Student: How does an antibody grip a surface where greasy and aromatic side chains lie among charged and polar ones? The target is a ChsH2 C-terminal OB-fold domain-containing protein from Clostridiaceae, possibly just one domain of it.

Target: MNKKGEIFTYTIINVASEEFQDKVPYMVAVVKQGENKIFTRIDNYEEGKEVKIGMEVEFSRIDENGSKLYKFI

Starting antibody Fv: VH: QVQLQQPGAELVKPGASVKVSCKASGYDITFSYLYWVKQRPGQGLEWIGRIIAVIDETNYNQKFKGKATLTVDKSSSTAYMQLSSLTSEDSAVYYCAISGLPGTQNLRYWGQGTSVTVSS VL: DIVMTQSQKFMSTSVGDRVSVTCKASQNIGSLLAWYQQKPGQSPKALIYSAKKRYSGVPDRFTGSGSGTDFTLTISNVQSEDLAEYFCQQALSLPLTFGAGTKLELK

The two are predicted to dock like this:
């Protein structure tokens, strides 16, 4: 498995549960890596960024909640 | 607010199957990590499996492979767990639960539970 | 599989006391531990995630601590509504596993 993938589908979360409201807006995406799909958050999304299906992403980090995050290259 | 609605009780015969529903409101079930948990009277909590509908991924506790089948109907925002070949050991309360943040495995929101009773 | 051990099945307490519920993981899980409260006839209620973080609406008398393998849920100034069963759960890897529970009872 390589670290790179591409955005297959996504959504932008603008309203979150109370404990995560300070993280909005955030992006969740299906990342495609060859035949594999991963559903996770995109770490370096910023409000107003234009996002398109097919954009390249790579593994970013494991956050404090244990999630494997990806980021735009 | 996020709510997971389950039927309160299911009475079923040995050898039959039951399909337990979990209807989500206030949360997009397609983009969730949705979990099923078993609790027998006087016993602890046991994870059955997880379904991530948007990528068609299911993961089962090995103890429940062949017993439980997890599905999601995205159009009705309803998750289902089918239990097959029922025995008295399957009599329990079954919960659905979802995490509050995709990618985490904390069970933030819980259904009310469905009491399945296997009786002849 | 990661085994979660809650060595105390029952704990007796009085209103106003400070009580600590312990949980031990069979391997290092970092801070990926959750705590749940369950009252008779009810579903579990999420209290703590990431070992130390309270969910919204959880009273600040509930404090999670620990990392690695040893974790504690501390309830300061115990109230009658806190008399319940408490479960820990590791959130690191599948299969997800729970402690067997600790029931907090009135002396």
């Amino acid at each position: 498995m390589n670290k790179k993938g591409e955005i297959f589908t996504y959504t932008i979360i603008n309203v979150a549960s109370e404990e995560f409201q300070d993280k909005v807006p955030y992006m969740v995406a299906v990342v495609k890596q060859g035949e594999n799909k991963i559903f996770t958050r995109i770490d370096n999304y910023e409000e107003g960024k234009e996002v398109k299906i097919g954009m390249e992403v790579e593994f970013s980090r494991i956050d404090e909640n244990g999630s494997k995050l990806y980021k735009f290259i | 607010q996020v709510q997971l609605q389950q039927p309160g009780a299911e009475l079923v015969k040995p050898g039959a199957s039951v399909k337990v529903s979990c209807k989500a409101s206030g949360y997009d079930i397609t983009f969730s990590y949705l979990y099923w948990v078993k609790q027998r009277p006087g016993q602890g909590l046991e994870w059955i499996g997880r379904i991530i509908a948007v990528i068609d991924e299911t993961n089962y506790n090995q103890k429940f492979k062949g017993k439980a089948t997890l599905t999601v109907d995205k159009s009705s925002s309803t998750a289902y767990m089918q239990l097959s070949s029922l025995t008295s050991e399957d009599s329990a309360v079954y919960y659905c639960a979802i995490s509050g943040l995709p990618g985490t495995q904390n069970l933030r929101y819980w259904g009310q539970g469905t009491s399945v009773t296997v009786s002849s | 599989d990661i085994v979660m051990t809650q060595s105390q099945k029952f704990m007796s307490t009085s209103v106003g006391d400070r009580v600590s519920v312990t949980c031990k993981a069979s391997q290092n899980i970092g801070s990926l531990l959750a705590w749940y409260q369950q009252k008779p006839g009810q579903s579990p209620k999420a209290l703590i995630y990431s070992a130390k973080k309270r969910y919204s609406g959880v009273p600040d008398r509930f404090t999670g601590s620990g990392s690695g393998t040893d974790f504690t849920l501390t309830i300061s100034n115990v109230q009658s509504e806190d008399l319940a069963e408490y479960f820990c759960q590791q959130a690191l890897s599948l299969p997800l596993t729970f402690g067997a529970g600790t029931k907090l009872e009135l002396k």

Tutor: It has to cover nonpolar surface while leaving polar groups a partner or access to water. All structures and binding outcomes here are computed, and none is measured. Numbering is sequential along each chain; antibody residues are marked heavy or light, and the rest are the target's.

Student: At the start, light L32 rests against N65 and G66, and light Y49 against F20. Does light L32Y/Y49A outperform the starting design?

Tutor: No, it is predicted to underperform, and no reliable pose emerges. Uncovering F20 or crowding the N65 loop might be responsible.

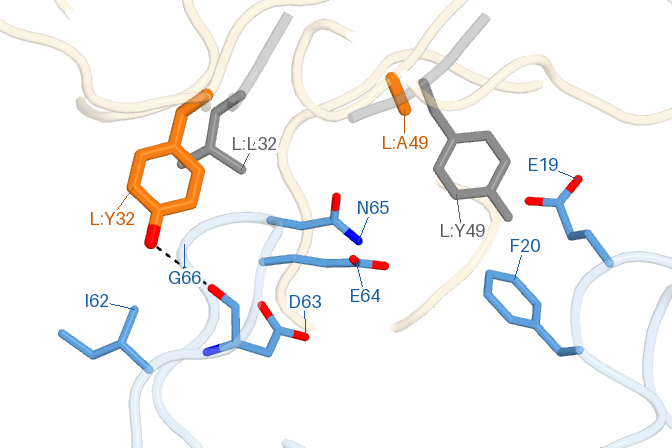
Light L32Y/Y49A is shown near target F20, N65 and G66, with old side chains gray, new ones orange and target residues blue. Throughout, dashed lines are the polar contacts of just the one model drawn; the description keeps to bonds found in a majority of the models.

Student: Heavy F31, I52 and P102 all touch F39, heavy P102 also meets V28, and light S50 hydrogen-bonds to N65 and the E64 backbone. Does heavy F31Y/I52D/P102K with light S50T weaken or strengthen the grip?

Tutor: It greatly weakens the predicted grip. There is no trustworthy pose, but burying two charges against a hydrophobic patch is a plausible cost.

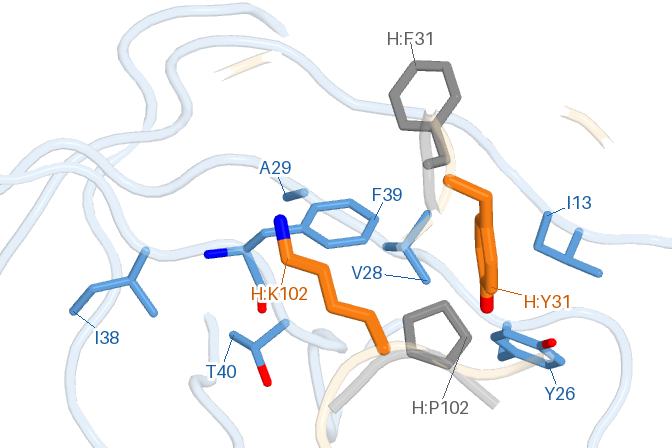
Heavy P102K/F31Y is laid onto the earlier design's pose near target Y26, V28 and F39.

Student: Heavy F31 touches F39, and light K53 forms a salt bridge with E64. With heavy F31W and light K53N, would binding suffer?

Tutor: No, predicted binding improves, and this becomes the running best. Heavy W31, in CDR-H1, spreads across T9, Y10, T11, V28 and F39, while light N53 has no lasting contact. The larger ring probably more than repays the lost salt bridge, though the edits are not tested separately.

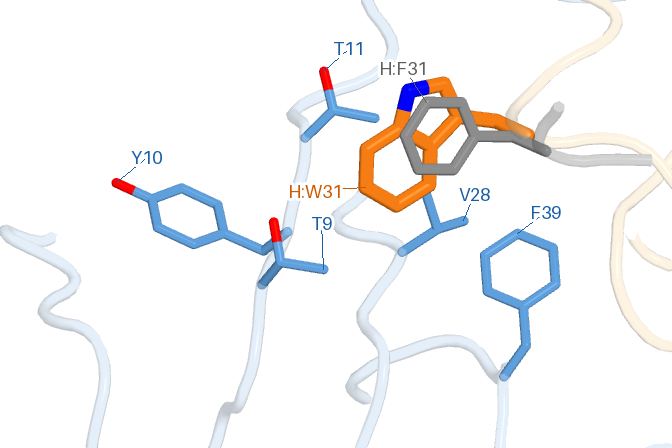
Heavy F31W is shown with target T9, Y10, T11, V28 and F39.

Student: Heavy I55 touches V30 and K37, heavy G100 grazes S17 and F20, and heavy T104 meets N65 and makes a backbone hydrogen bond to S67. Would heavy I55L/G100L/T104N be a gain or a loss?

Tutor: A predicted gain, and all three carry forward. Heavy L55 reaches F39 as well, heavy L100 brushes S17 and Y26, and heavy N104 hydrogen-bonds to E19. Elsewhere, heavy Y27 picks up I13 and heavy Y33 loses its bond to the F39 backbone. Fuller hydrophobic coverage may help, but too much shifts to credit one edit.

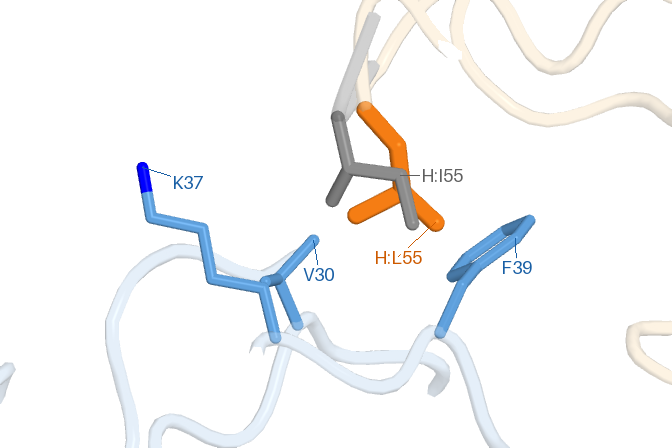
Heavy I55L is shown with target V30, K37 and F39.

Student: Heavy S32 grazes F39, and light S31 has no stable contact. Does heavy S32T with light S31L lose or gain affinity?

Tutor: Neither, by prediction, so the running best stays. Heavy T32 still only grazes F39 and light L31 engages nothing, which probably explains the tie.

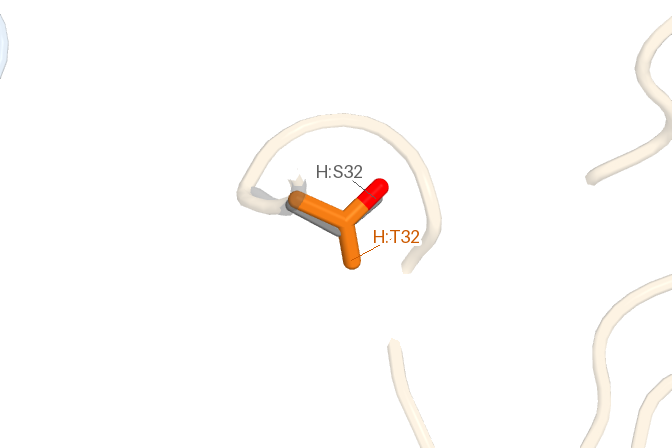
Heavy S32T is shown with no target residue close enough to draw.

Student: Heavy Y33 lies against F39, while light L96 has no regular partner on the target. Is heavy Y33R with light L96I predicted to be the better binder?

Tutor: No, predicted worse. Heavy R33 scarcely reaches F39, and light I96 remains uninvolved. The likely cost is trading aromatic packing for a flexible, charged side chain.

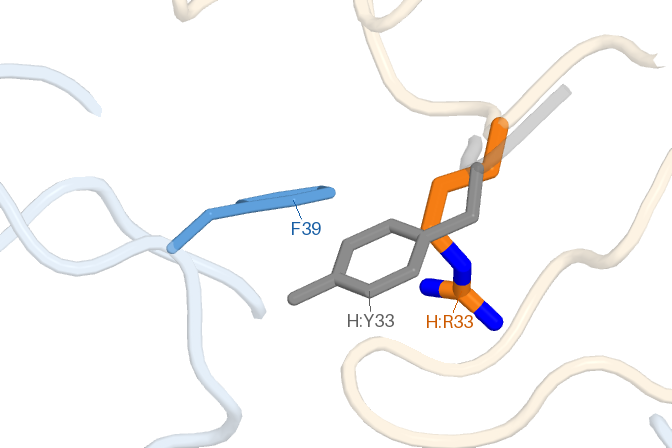
Heavy Y33R is shown with target F39.

Student: Heavy W31 spans T9 to T11, V28 and F39; heavy P102 contacts V28, F39, T40 and S67; heavy N104 bonds to E19. Does heavy W31S/P102S/N104Q outperform the running best?

Tutor: No, it is predicted to fall far short, without a dependable pose. Two small, polar serines presumably cannot replace the rings covering the target's strands.

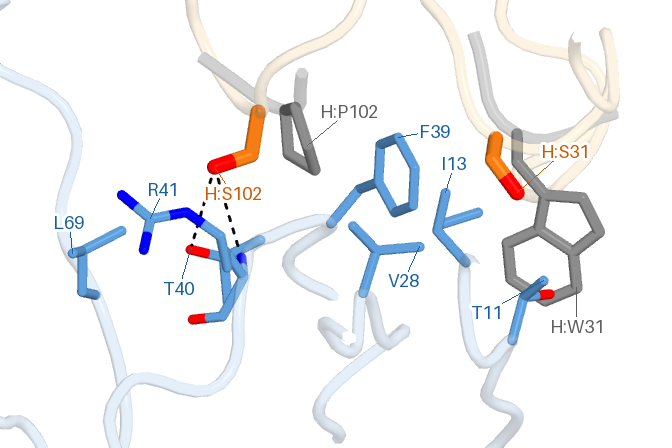
Heavy P102S/W31S is shown with target T11, V28, F39 and T40.

Student: Heavy S32 grazes F39, heavy V54 touches V30 and F39, and light L32 and S50 both contact N65. Does heavy S32F/V54M with light L32N/S50N weaken or strengthen the grip?

Tutor: It weakens the modelled grip. Heavy F32 reaches I13 as heavy Y27 shifts to V15, and light N50 bonds to E64 and N65. However, heavy M54 loses V30 and light N32 hardly meets N65. The lost packing may outweigh the additions.

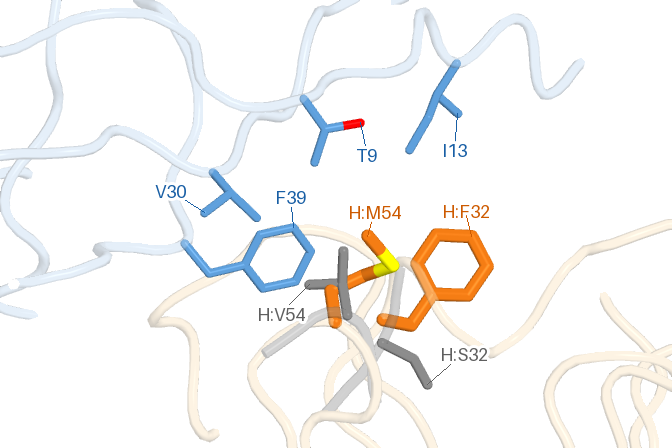
Heavy V54M/S32F is shown with target I13, V30 and F39.

Student: Heavy L100 brushes S17 and Y26, and heavy Y109 brushes S17. With heavy L100Q/Y109L, would binding suffer?

Tutor: No, it is expected to hold steady, and the edits are not kept. Heavy Q100 skims V15, S17 and Y26, and heavy L109 has no lasting contact. Neither position seems to bear much load in this design.

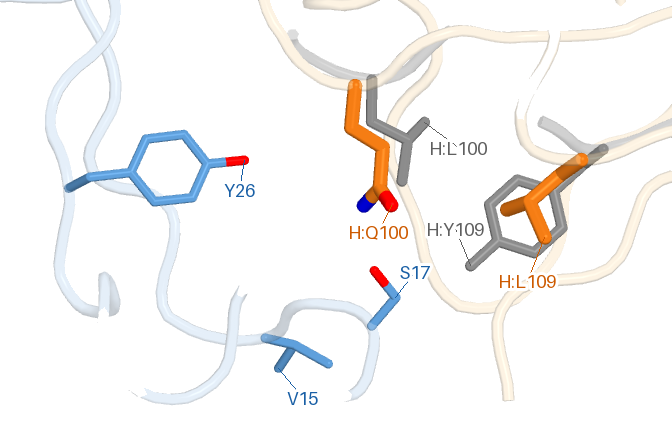
Heavy L100Q/Y109L is shown with target V15, S17 and Y26.

Student: Heavy S32 grazes F39, heavy L55 covers V30, K37 and F39, heavy P102 sits on V28, F39 and T40, and light Y49 now touches E19. Would heavy S32N/L55I/P102Y with light Y49N be a gain or a loss?

Tutor: A predicted loss. Heavy Y102 exchanges T40 for Y26, heavy I55 keeps only V30, heavy N32 disengages, and light N49 just brushes N65. Heavy V54 also loses F39, so looser CDR-H2 packing may contribute.

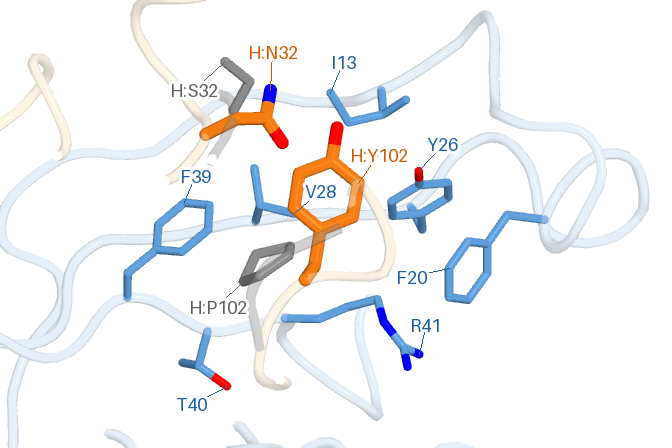
Heavy P102Y/S32N is shown with target Y26, V28, F39 and T40.

Student: Heavy Y27 touches I13, heavy Y33 touches F39, heavy L55 covers V30, K37 and F39, and heavy L101 meets F20 and Y26. Does heavy Y27V/Y33A/L55Y/L101Q lose or gain affinity?

Tutor: It loses predicted affinity. Heavy V27 and A33 fall out of contact and heavy Y55 gives up V30, although heavy Q101 keeps its partners and adds a hydrogen bond to Y26. That bond apparently cannot make up for the missing packing.

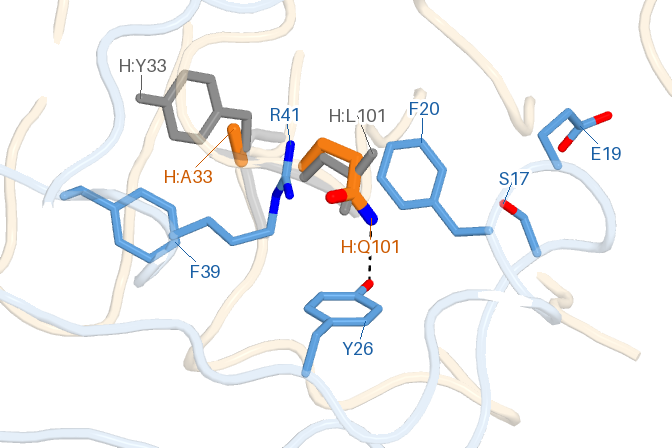
Heavy L101Q/Y33A is shown with target F20, Y26 and F39.

Student: Heavy I52 touches F39, heavy N104 bonds to E19, heavy R108 forms a salt bridge with E18, and heavy Y109 brushes S17. Does heavy I52L/N104S/R108L/Y109V outperform the running best?

Tutor: Yes, by prediction, and it takes over. Heavy L52 keeps F39, heavy S104 meets N65 and makes a backbone bond to S67, heavy L108 covers E19 and F20, and heavy V109 is disengaged. Heavy L100 also settles onto F20 with a backbone bond to Y26, while heavy W31 and L55 lose F39. Burying F20 may be worth more than an exposed salt bridge, though this step isolates no edit.

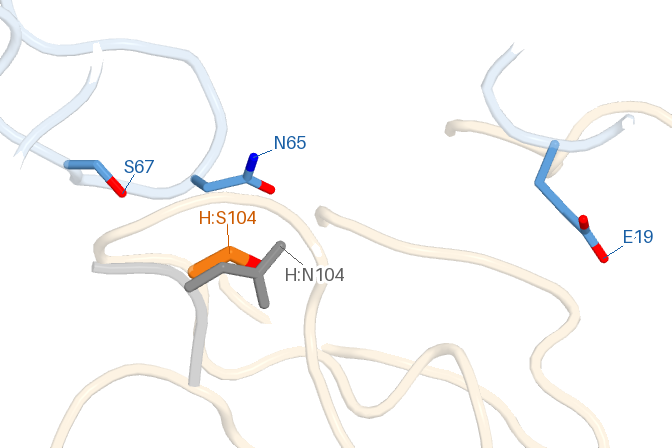
Heavy N104S is shown with target E19, N65 and S67.

Student: Heavy S32 grazes F39, heavy L52 rests on it, and heavy L101 lies against F20, Y26 and R41. Does heavy S32L/L52I/L101T weaken or strengthen the grip?

Tutor: It weakens the computed grip. Heavy I52 keeps F39, heavy L32 finds no partner, and heavy T101 only skims the leucine's three neighbours. Threonine is probably too short for a space that leucine and glutamine both reach.

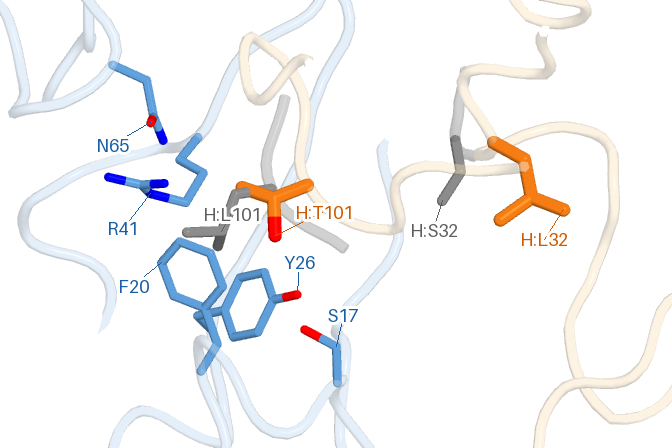
Heavy L101T/S32L is shown with target F20, Y26 and R41.

Student: Heavy V54 touches V30 and F39, heavy L100 contacts F20 and Y26, heavy L108 covers E19 and F20, and light S50 bonds to E64 and N65. With heavy V54A/L100A/L108Q and light S50I, would binding suffer?

Tutor: Yes, predicted binding suffers badly. Both alanines make only glancing contacts, heavy Q108 bonds to E19 but leaves F20, and light I50 touches E64 without the serine's hydrogen bonds. Loosening three regions at once likely explains the large drop.

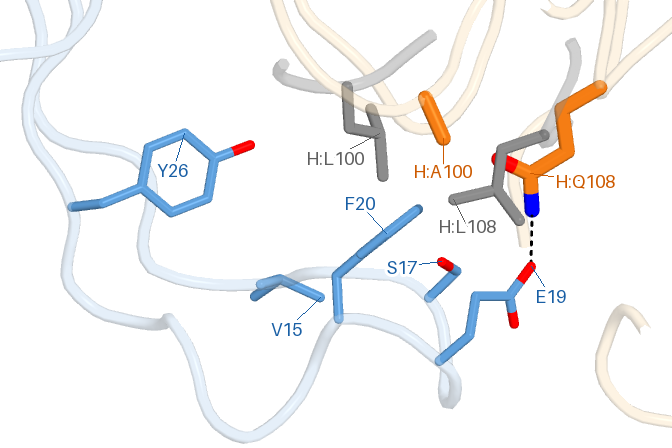
Heavy L100A/L108Q is shown with target E19, F20 and Y26.

Student: Heavy L52 and V54 share F39, the latter also touching V30; heavy L108 covers E19 and F20; light Y55 meets E19. Would heavy L52V/V54T/L108S with light Y55W be a gain or a loss?

Tutor: A large predicted loss. Heavy V52 keeps F39 and light W55 adds F20, but heavy T54 only skims its partners and heavy S108 loses contact. This step again suggests that heavy positions 54 and 108 do best with nonpolar side chains, without separating the two.

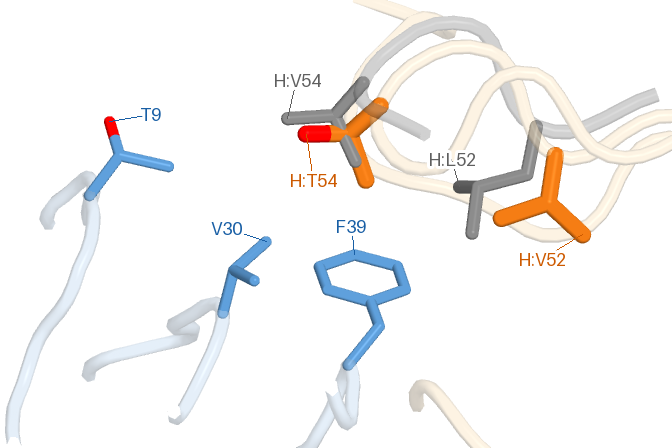
Heavy V54T/L52V is shown with target T9, V30 and F39.

Student: Neither heavy S99 nor heavy V109 has a stable target contact. Is heavy S99N/V109Y predicted to be the better binder?

Tutor: Yes, predicted better, and both edits are kept. Heavy Y109 hydrogen-bonds to S17 and lies against F20, heavy N99 brushes F20, and heavy W31 gains V28, A29 and F39. Enclosing F20 probably helps. Since this tyrosine seems dispensable in earlier steps, any benefit from it may depend on its new neighbours.

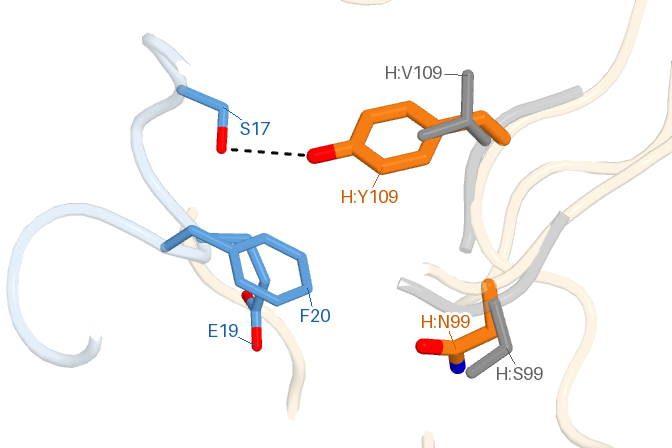
Heavy V109Y/S99N is shown with target S17, E19 and F20.

Student: Which design is best overall?

Tutor: That one, carrying heavy F31W/I52L/I55L/S99N/G100L/T104S/R108L and light K53N. It is predicted to bind far better than the start, with a confidently modelled interface.

Final design: VH: QVQLQQPGAELVKPGASVKVSCKASGYDITWSYLYWVKQRPGQGLEWIGRILAVLDETNYNQKFKGKATLTVDKSSSTAYMQLSSLTSEDSAVYYCAINLLPGSQNLLYWGQGTSVTVSS VL: DIVMTQSQKFMSTSVGDRVSVTCKASQNIGSLLAWYQQKPGQSPKALIYSAKNRYSGVPDRFTGSGSGTDFTLTISNVQSEDLAEYFCQQALSLPLTFGAGTKLELK

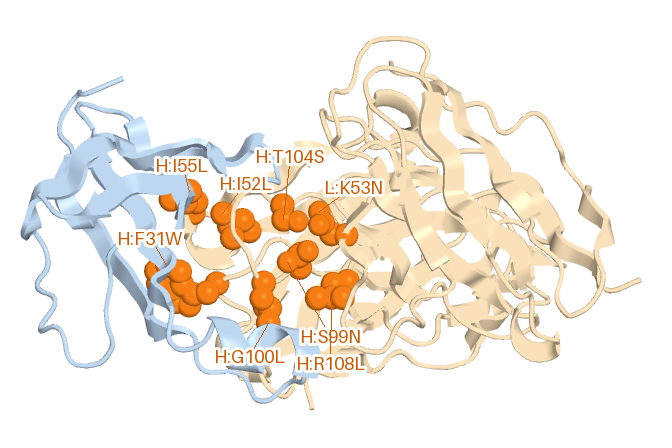
The whole final complex is shown with the target pale blue, the binder pale orange and side chains that differ from the start as orange spheres.

Student: What does this target want from a binder?

Tutor: The predictions favor covering two hydrophobic patches. On the strands around V28, V30 and F39, they favor aromatic heavy W31 and Y33, compact heavy P102, and aliphatic heavy L52, V54 and L55. Around F20 and Y26, they favor leucines at heavy 100, 101 and 108, with heavy Y109 alongside. At the polar edges, small residues supply hydrogen bonds: the backbone of heavy G103 to S67, light S50 to E64 and N65, and light S56 to E19.

Because the edits come in groups, these preferences are inferences. The predictions favor keeping charges away from F39, avoiding small or polar replacements for well-packed side chains, and never giving up broad nonpolar contact merely to add a hydrogen bond.